Mutating a minibinder against avidin

The target is avidin: MQITNVSDSGAFSGIYQTAVSNSSKPIRPSQLKGVQHQVVDQRAQPTFGFTVDWSFSDSITVFVGQCFQDEDGKEQLKTTWLLRENVGSSKEDWGATK

The starting binder, and first template, is: GASVELTENDNGTVTFTLTFDPDDDIAEIEERLREVLREKLGLSDEQVDRQLPQIFALIEFGLNRGMSRVIIEAPARFLRQ

This is the structural model for those sequences.
């Protein structure tokens, strides 16, 4: 993953070339865009969201979460994501969100 | 050395704990993640292939933040779909 642009507003973009594939297709980098919102206090525990537009499938994943620091200074990513796959009909809509 | 641990929590989430040295090979972590997902959660090859890109994206996001240890907590239901 290469984050190539980070703005002062916390917006970022880049590429992600995954090493994980089913090996049947050439892998191109996937586009990544997101934002980080840092809380104004002594402990930086930013919220974040980013989207990956997967190059190897007709799908997109949206990530959302927060970075936490515990009392020992260890950082954790507490996160949820939604993988949205392409479907041929609007009748199948919500079955394609995983 | 690189390590990958998975814990199923009582609240319906899963915690991945990944520890890296600066010189560790990220591809070795992928192989260990595949093994852990199959053995600990009983995922099929298709389920592993579907979800591993999401887990790896979060790992590399943590590394870009300068974490030497990446700890990810996520709902378990997303891994079993």
């Amino acid at each position: 993953m290469q984050i190539t642009n980070v703005s002062d507003s916390g917006a970022f973009s880049g590429i992600y070339q995954t090493a994980v594939s089913n090996s049947s297709k050439p892998i191109r980098p996937s586009q990544l865009k997101g934002v980080q919102h840092q809380v104004v206090d002594q402990r930086a525990q930013p919220t974040f969201g980013f989207t990956v537009d997967w190059s190897f499938s007709d799908s997109i994943t949206v990530f959302v979460g927060q970075c936490f620091q515990d009392e020992d200074g260890k950082e954790q990513l507490k996160t949820t994501w939604l993988l949205r796959e392409n479907v041929g009909s609007s009748k199948e809509d919500w079955g394609a969100t995983k | 050395g690189a390590s990958v641990e998975l814990t199923e929590n009582d609240n319906g989430t899963v915690t991945f704990t990944l520890t890296f040295d600066p010189d560790d090979d990220i591809a070795e972590i992928e192989e260990r993640l595949r093994e852990v997902l199959r053995e600990k959660l009983g995922l099929s090859d298709e389920q592993v292939d579907r979800q591993l890109p999401q887990i790896f994206a979060l790992i590399e996001f943590g590394l870009n933040r300068g974490m030497s240890r990446v700890i990810i907590e996520a709902p378990a239901r997303f891994l079993r779909q």

Nothing here comes from a binding experiment; every structure and outcome is a prediction.

Binder A57 touches avidin's Y16 and F63, N64 touches its I3, and E73 pairs with its backbone and salt-bridges its K78. Is A57R/N64S/E73L predicted to be better, worse or a tie? Far worse. No reliable pose emerges. Arginine may crowd the aromatic site, but the mutations cannot be judged separately.

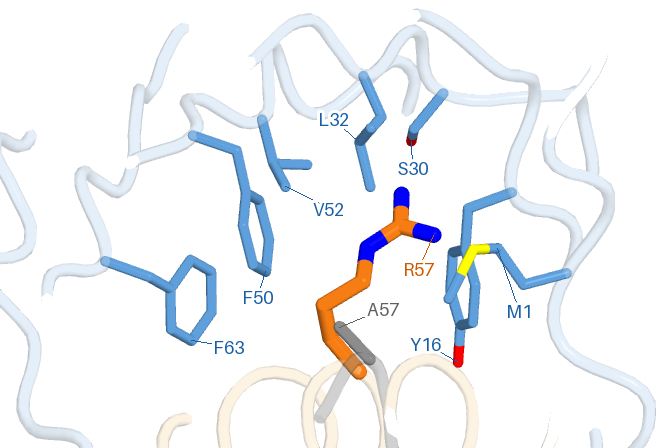
A57R (old side chain gray, new orange) with avidin's Y16, F50 and F63 (blue). These views use one predicted model apiece and draw its polar contacts as dashes; the text goes by what most predictions agree on, which may be fewer bonds.

On binder helix 2, Q54 hydrogen-bonds to avidin's T61 beside F63 and W81. Does Q54E make a better, worse or equivalent binder? A worse one, as modelled. Those contacts survive, but binder R50 and Q51 lose their bonds to avidin's E85 and W81. A charge probably sits poorly among these rings.

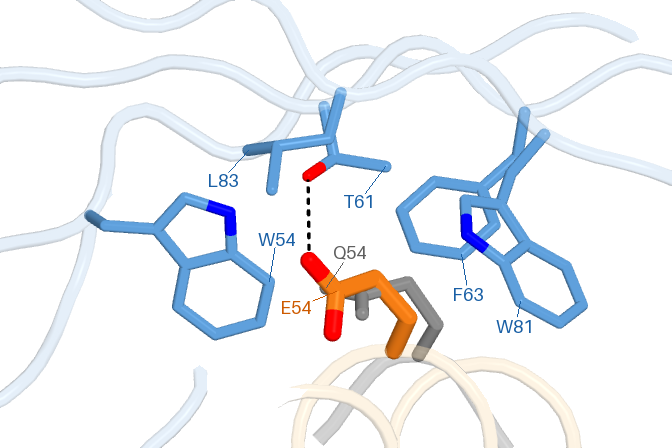
Q54E with avidin's W54, T61, F63 and W81.

On binder strand 3, V70 grazes avidin's L77. Would binding be better or worse after V70G? Neither; it is expected to be similar. Glycine makes no lasting contact, and valine apparently contributes little.

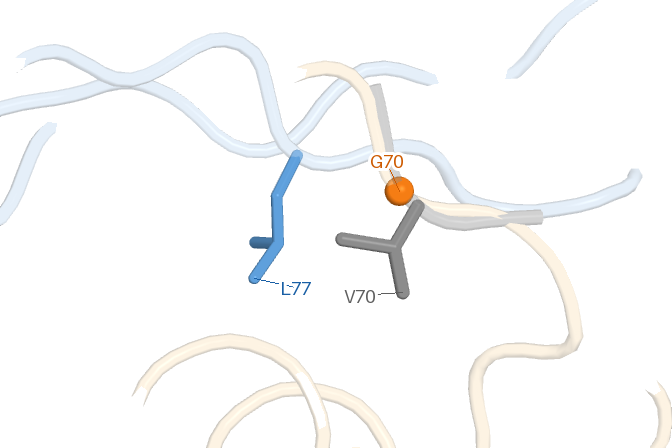
V70G with avidin's L77.

On binder helix 1, E30 rests against avidin's V20. How does E30R change binding? It leaves predicted binding as is. Arginine keeps that contact and hydrogen-bonds to the backbone of avidin's A19, perhaps merely replacing a bond to water.

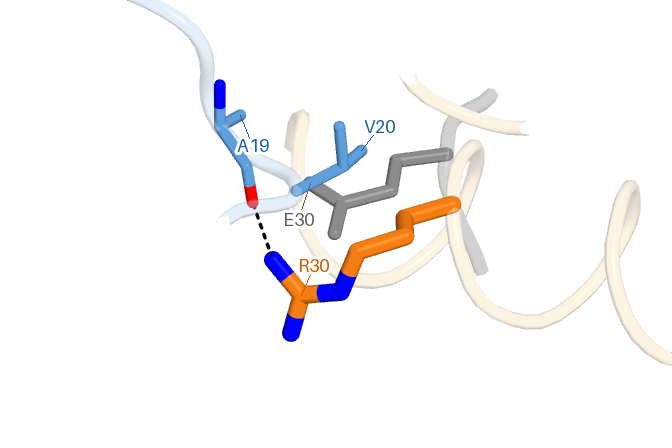
E30R with avidin's A19 and V20.

On binder helix 3, F78 lies against avidin's T80. What is the verdict on F78L? Favorable: stronger predicted binding. Leucine reaches avidin's W81 as well as T80, and binder Q81 gains a bond to the backbone of avidin's K98. The smaller side chain may let this end settle closer. This design becomes the template.

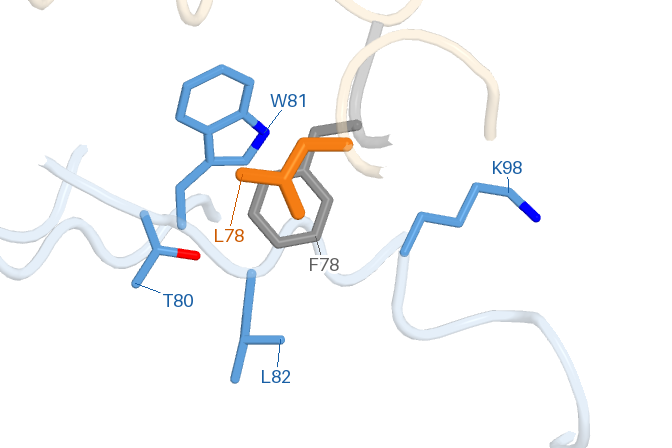
F78L with avidin's T80, W81 and K98.

Binder E60 touches avidin's M1 and Y16, R65 hydrogen-bonds to its Q36, I71 pairs with its L77, and P75 meets its T80. Would E60L/R65E/I71V/P75V be a stronger or weaker candidate? Weaker, the prediction suggests. L60 and V71 preserve their contacts, while E65 and V75 only skim avidin. Losing arginine's reach and hydrogen bond is one plausible cause.

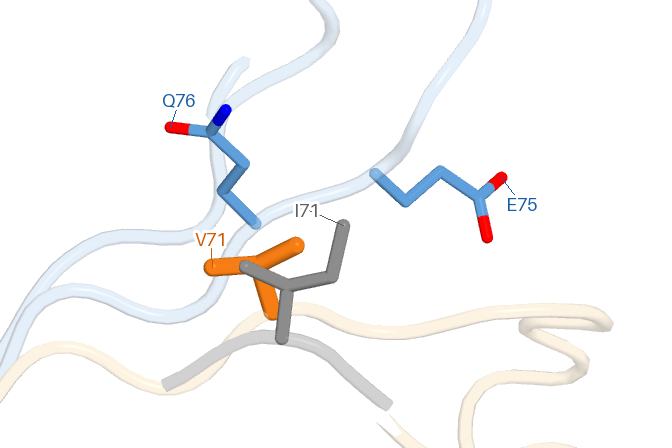
I71V with avidin's E75 and Q76.

Along binder helix 2, R50 salt-bridges avidin's E85, Q54 bonds to its T61, and F61 nestles among its F12, F48, F50 and L77. Is R50Y/Q54A/F61K better, worse or a tie? Far worse, by prediction. Y50 substitutes a hydrogen bond for the salt bridge, and A54 cannot bond to T61. K61 reaches avidin's Q36 but puts a charge in a greasy pocket, which is probably costly.

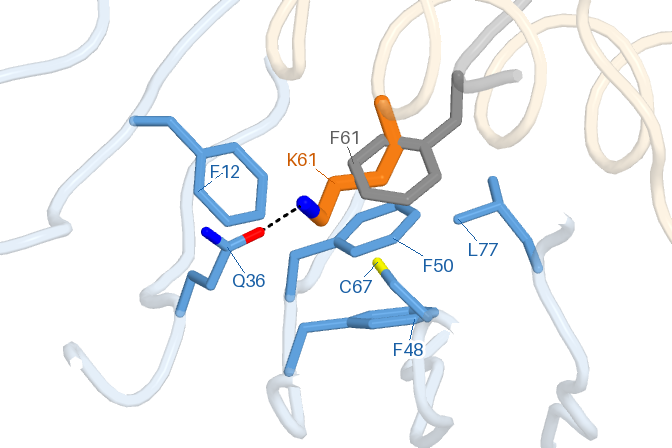
F61K with avidin's F12, Q36, F48 and F50.

Binder I55 and N64 have no stable partners in this template, A74 touches avidin's T79 and W81, and Q81 bonds to its K98 backbone. Does I55A/N64Q/A74Q/Q81N make a better, worse or equivalent binder? A better one, as computed. A55 brushes avidin's W81, Q64 bonds to its M1 backbone, Q74 to its T80 and W81 backbone, and N81 to its T97 backbone. Amides suit exposed backbone groups, which may explain the shared gain. All four mutations enter the template.

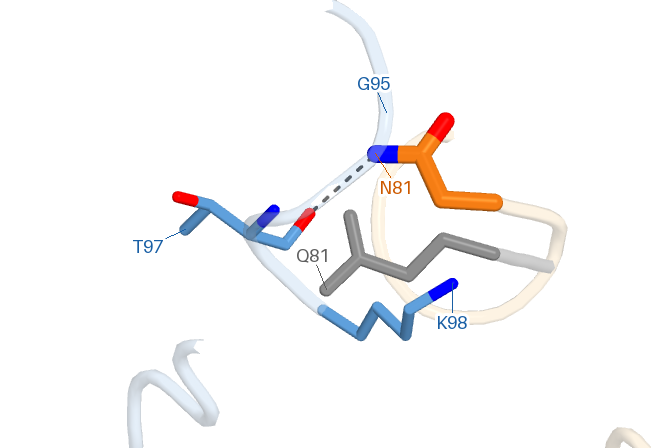
Q81N with avidin's G95, T97 and K98.

On binder helix 2, L58 contacts avidin's F50, F63, T79 and W81. Would binding be better or worse after L58I? Neither; the prediction is similar. Isoleucine gives up avidin's W81 for F48 and L77, seemingly an even hydrophobic trade.

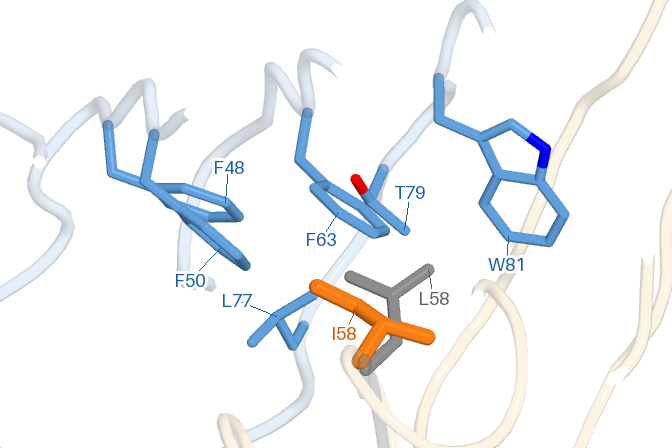
L58I with avidin's F48, F50, F63, L77 and W81.

On binder strand 3, Q74 hydrogen-bonds to avidin's T80 and W81 backbone. How does Q74M change binding? It sharply erodes predicted binding. Methionine still touches W81 but makes neither bond, and binder Q51 also loses its hold on that residue. Since the side chains are similar in size, the amide is probably what matters.

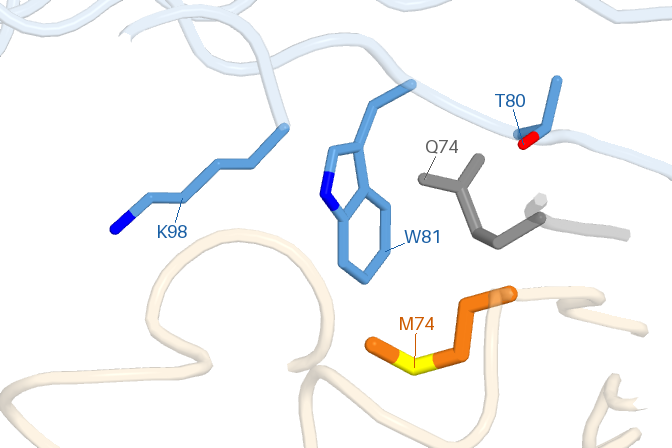
Q74M with avidin's T80 and W81.

On binder helix 2, Q51 leans on avidin's W81 and hydrogen-bonds to it. What is the verdict on Q51N? Unfavorable: weaker predicted binding. Asparagine hardly reaches the tryptophan. It offers the same amide, but apparently falls one carbon short.

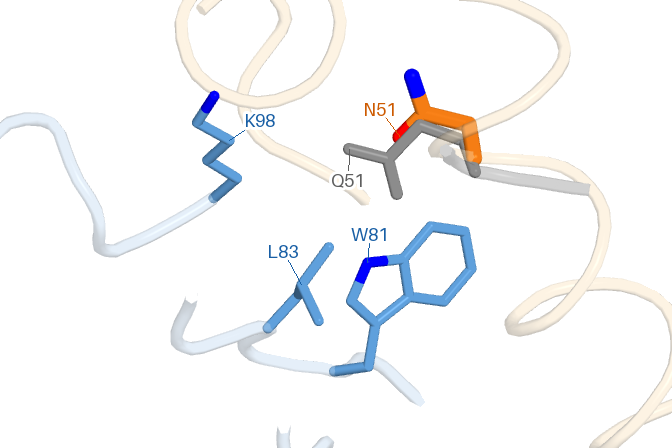
Q51N with avidin's W81 and L83.

Binder F61 fills avidin's phenylalanine pocket, G62 grazes its L77, and Q74 bonds to its T80 and W81. Would F61V/G62L/Q74M be a stronger or weaker candidate? Weaker, as modelled. V61 loses avidin's F12, F48 and F50, L62 adds no real contact, and M74 again lacks the hydrogen bonds. Both losses likely contribute, though the contacts do not explain why Q74M alone fares worse.

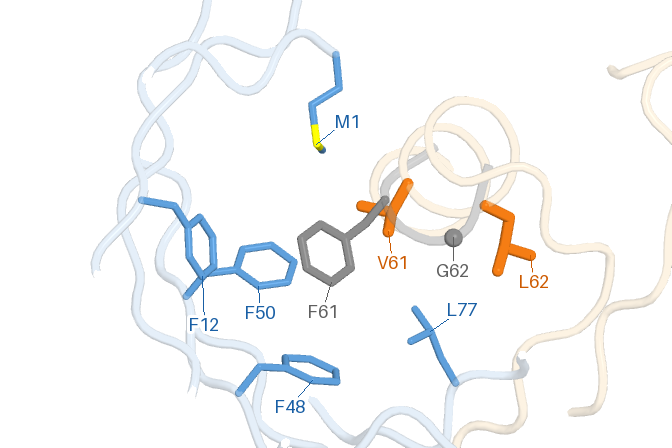
F61V/G62L with avidin's F12, F48, F50 and L77.

Binder Q64 bonds to avidin's M1 backbone, R65 bonds to its Q36, and I72 touches its W81. Is Q64M/R65N/I72V predicted to be better, worse or a tie? Worse. M64 lies against avidin's M1 and I3, and V72 keeps its contact, but N65 only brushes avidin's E75. The hydrogen bonds lost at the end of helix 2 may be responsible.

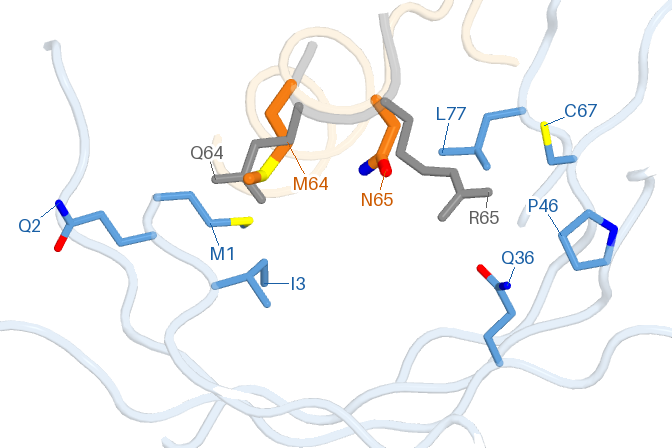
Q64M/R65N with avidin's M1, I3 and Q36.

Binder Q51 bonds to avidin's W81, which A55 grazes, while V70 touches its L77 and L78 its K98. Does Q51A/A55N/V70I/L78Y make a better, worse or equivalent binder? A far worse one, by prediction. N55 takes over the bond that A51 cannot make, I70 keeps its contact, and Y78 adds avidin's L82. Binder L58 and I72 both lose avidin's W81, so disturbed packing there may contribute, but the contacts hardly explain so large a drop.

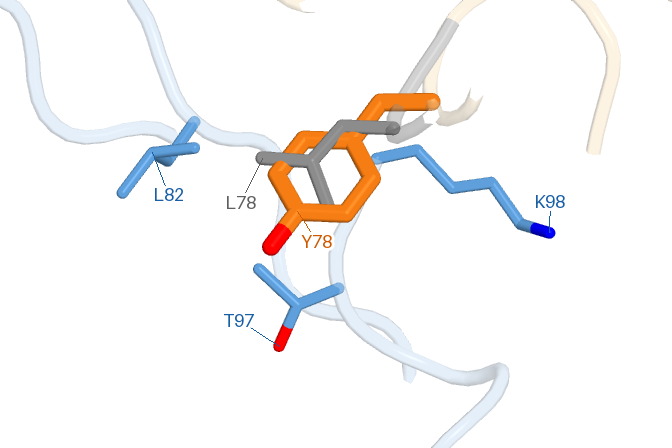
L78Y with avidin's L82, T97 and K98.

Binder L58 contacts avidin's F50, F63, T79 and W81, loop residue M67 lies along its C67 and E75 to L77, and V70 meets its L77. Would binding be better or worse after L58A/M67I/V70I? Better, the prediction says. A58 retains only avidin's F63, I67 keeps the same partners, and I70 makes only glancing contact. Elsewhere, binder E60 gains a bond to avidin's Y16, and R50 regains its L83. A smaller residue at 58 may let the helix reseat, though no mutation is isolated. This design becomes the template.

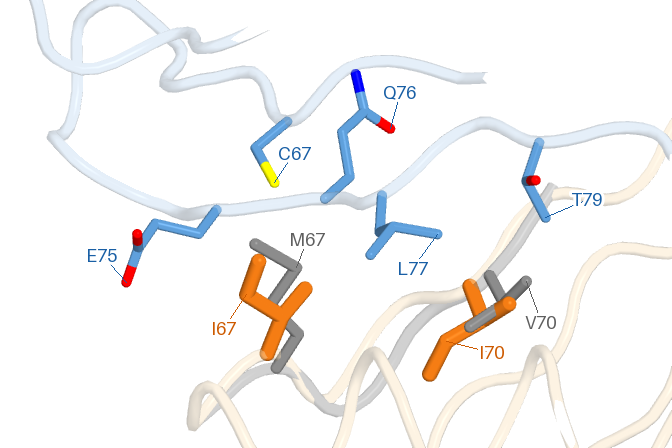
M67I/V70I with avidin's C67, E75, Q76 and L77.

Binder D49 has no lasting partner, L52 and F56 touch avidin's V20, and F61 occupies its phenylalanine pocket. How does D49V/L52I/F56Y/F61V change binding? It erodes predicted binding. V49 and I52 make no stable contact, Y56 moves to avidin's Y16, and V61 keeps only its F50. An underfilled pocket is again a likely cause.

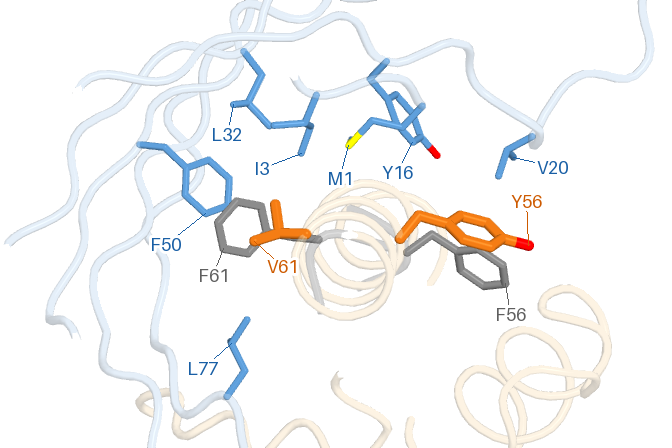
F56Y/F61V with avidin's Y16, V20, F50 and L77.

Binder D49 is free of avidin, A55 grazes its W81, I72 rests on that same ring, and E73 bonds through its own backbone to avidin's T79 and T80. What is the verdict on D49G/A55S/I72R/E73D? Unfavorable: much weaker predicted binding. G49 and S55 change little locally, but R72 and D73 let go and the pose shifts, with binder F16 now pairing with avidin's T79. Losing a hydrophobic anchor and adding aspartate, a poor strand former, may undo the original pairing.

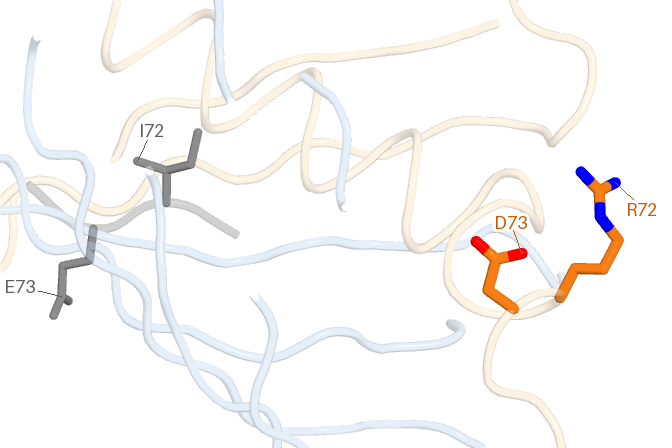
I72R/E73D, with the old binder laid onto the new pose.

The best design, predicted to be far better than the start, carries I55A/L58A/N64Q/M67I/V70I/A74Q/F78L/Q81N: GASVELTENDNGTVTFTLTFDPDDDIAEIEERLREVLREKLGLSDEQVDRQLPQAFAAIEFGLQRGISRIIIEQPARLLRN

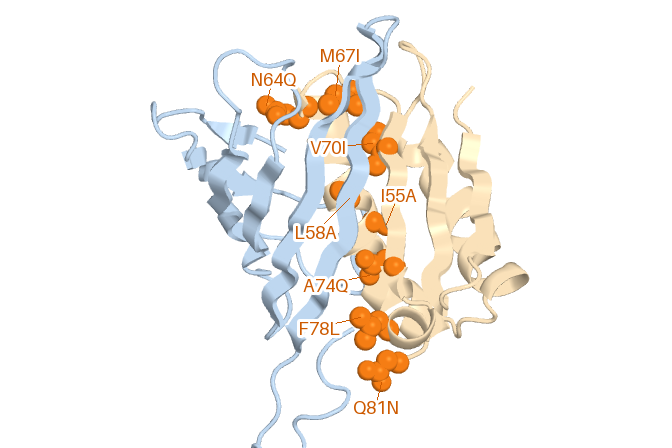
The final complex, with avidin pale blue, the binder pale orange and mutated side chains as orange spheres.

The predictions favor a binder that lays helix 2 across avidin's aromatic surface and pairs strand 3 with the backbone of avidin's L77 and T79. On the helix, they favor phenylalanine at 61 for the pocket of avidin's F12, F48 and F50, and neutral, full-length glutamines at 51 and 54 for its W81 and T61. On the strand, they favor glutamine at 74 to bond with avidin's T80 and W81, and just beyond it, leucine over phenylalanine at 78.

The case for binder F61 rests on combined mutations, as does that for arginines at 50 and 65, alanines at 55, 57 and 58, amides at 64 and 81, and hydrophobic residues at 67 and 72. Binder positions 30 and 70 appear tolerant. The predictions disfavor placing charges among avidin's rings, underfilling its phenylalanine pocket, removing or shortening the amides that reach its W81, and disturbing the strand pairing.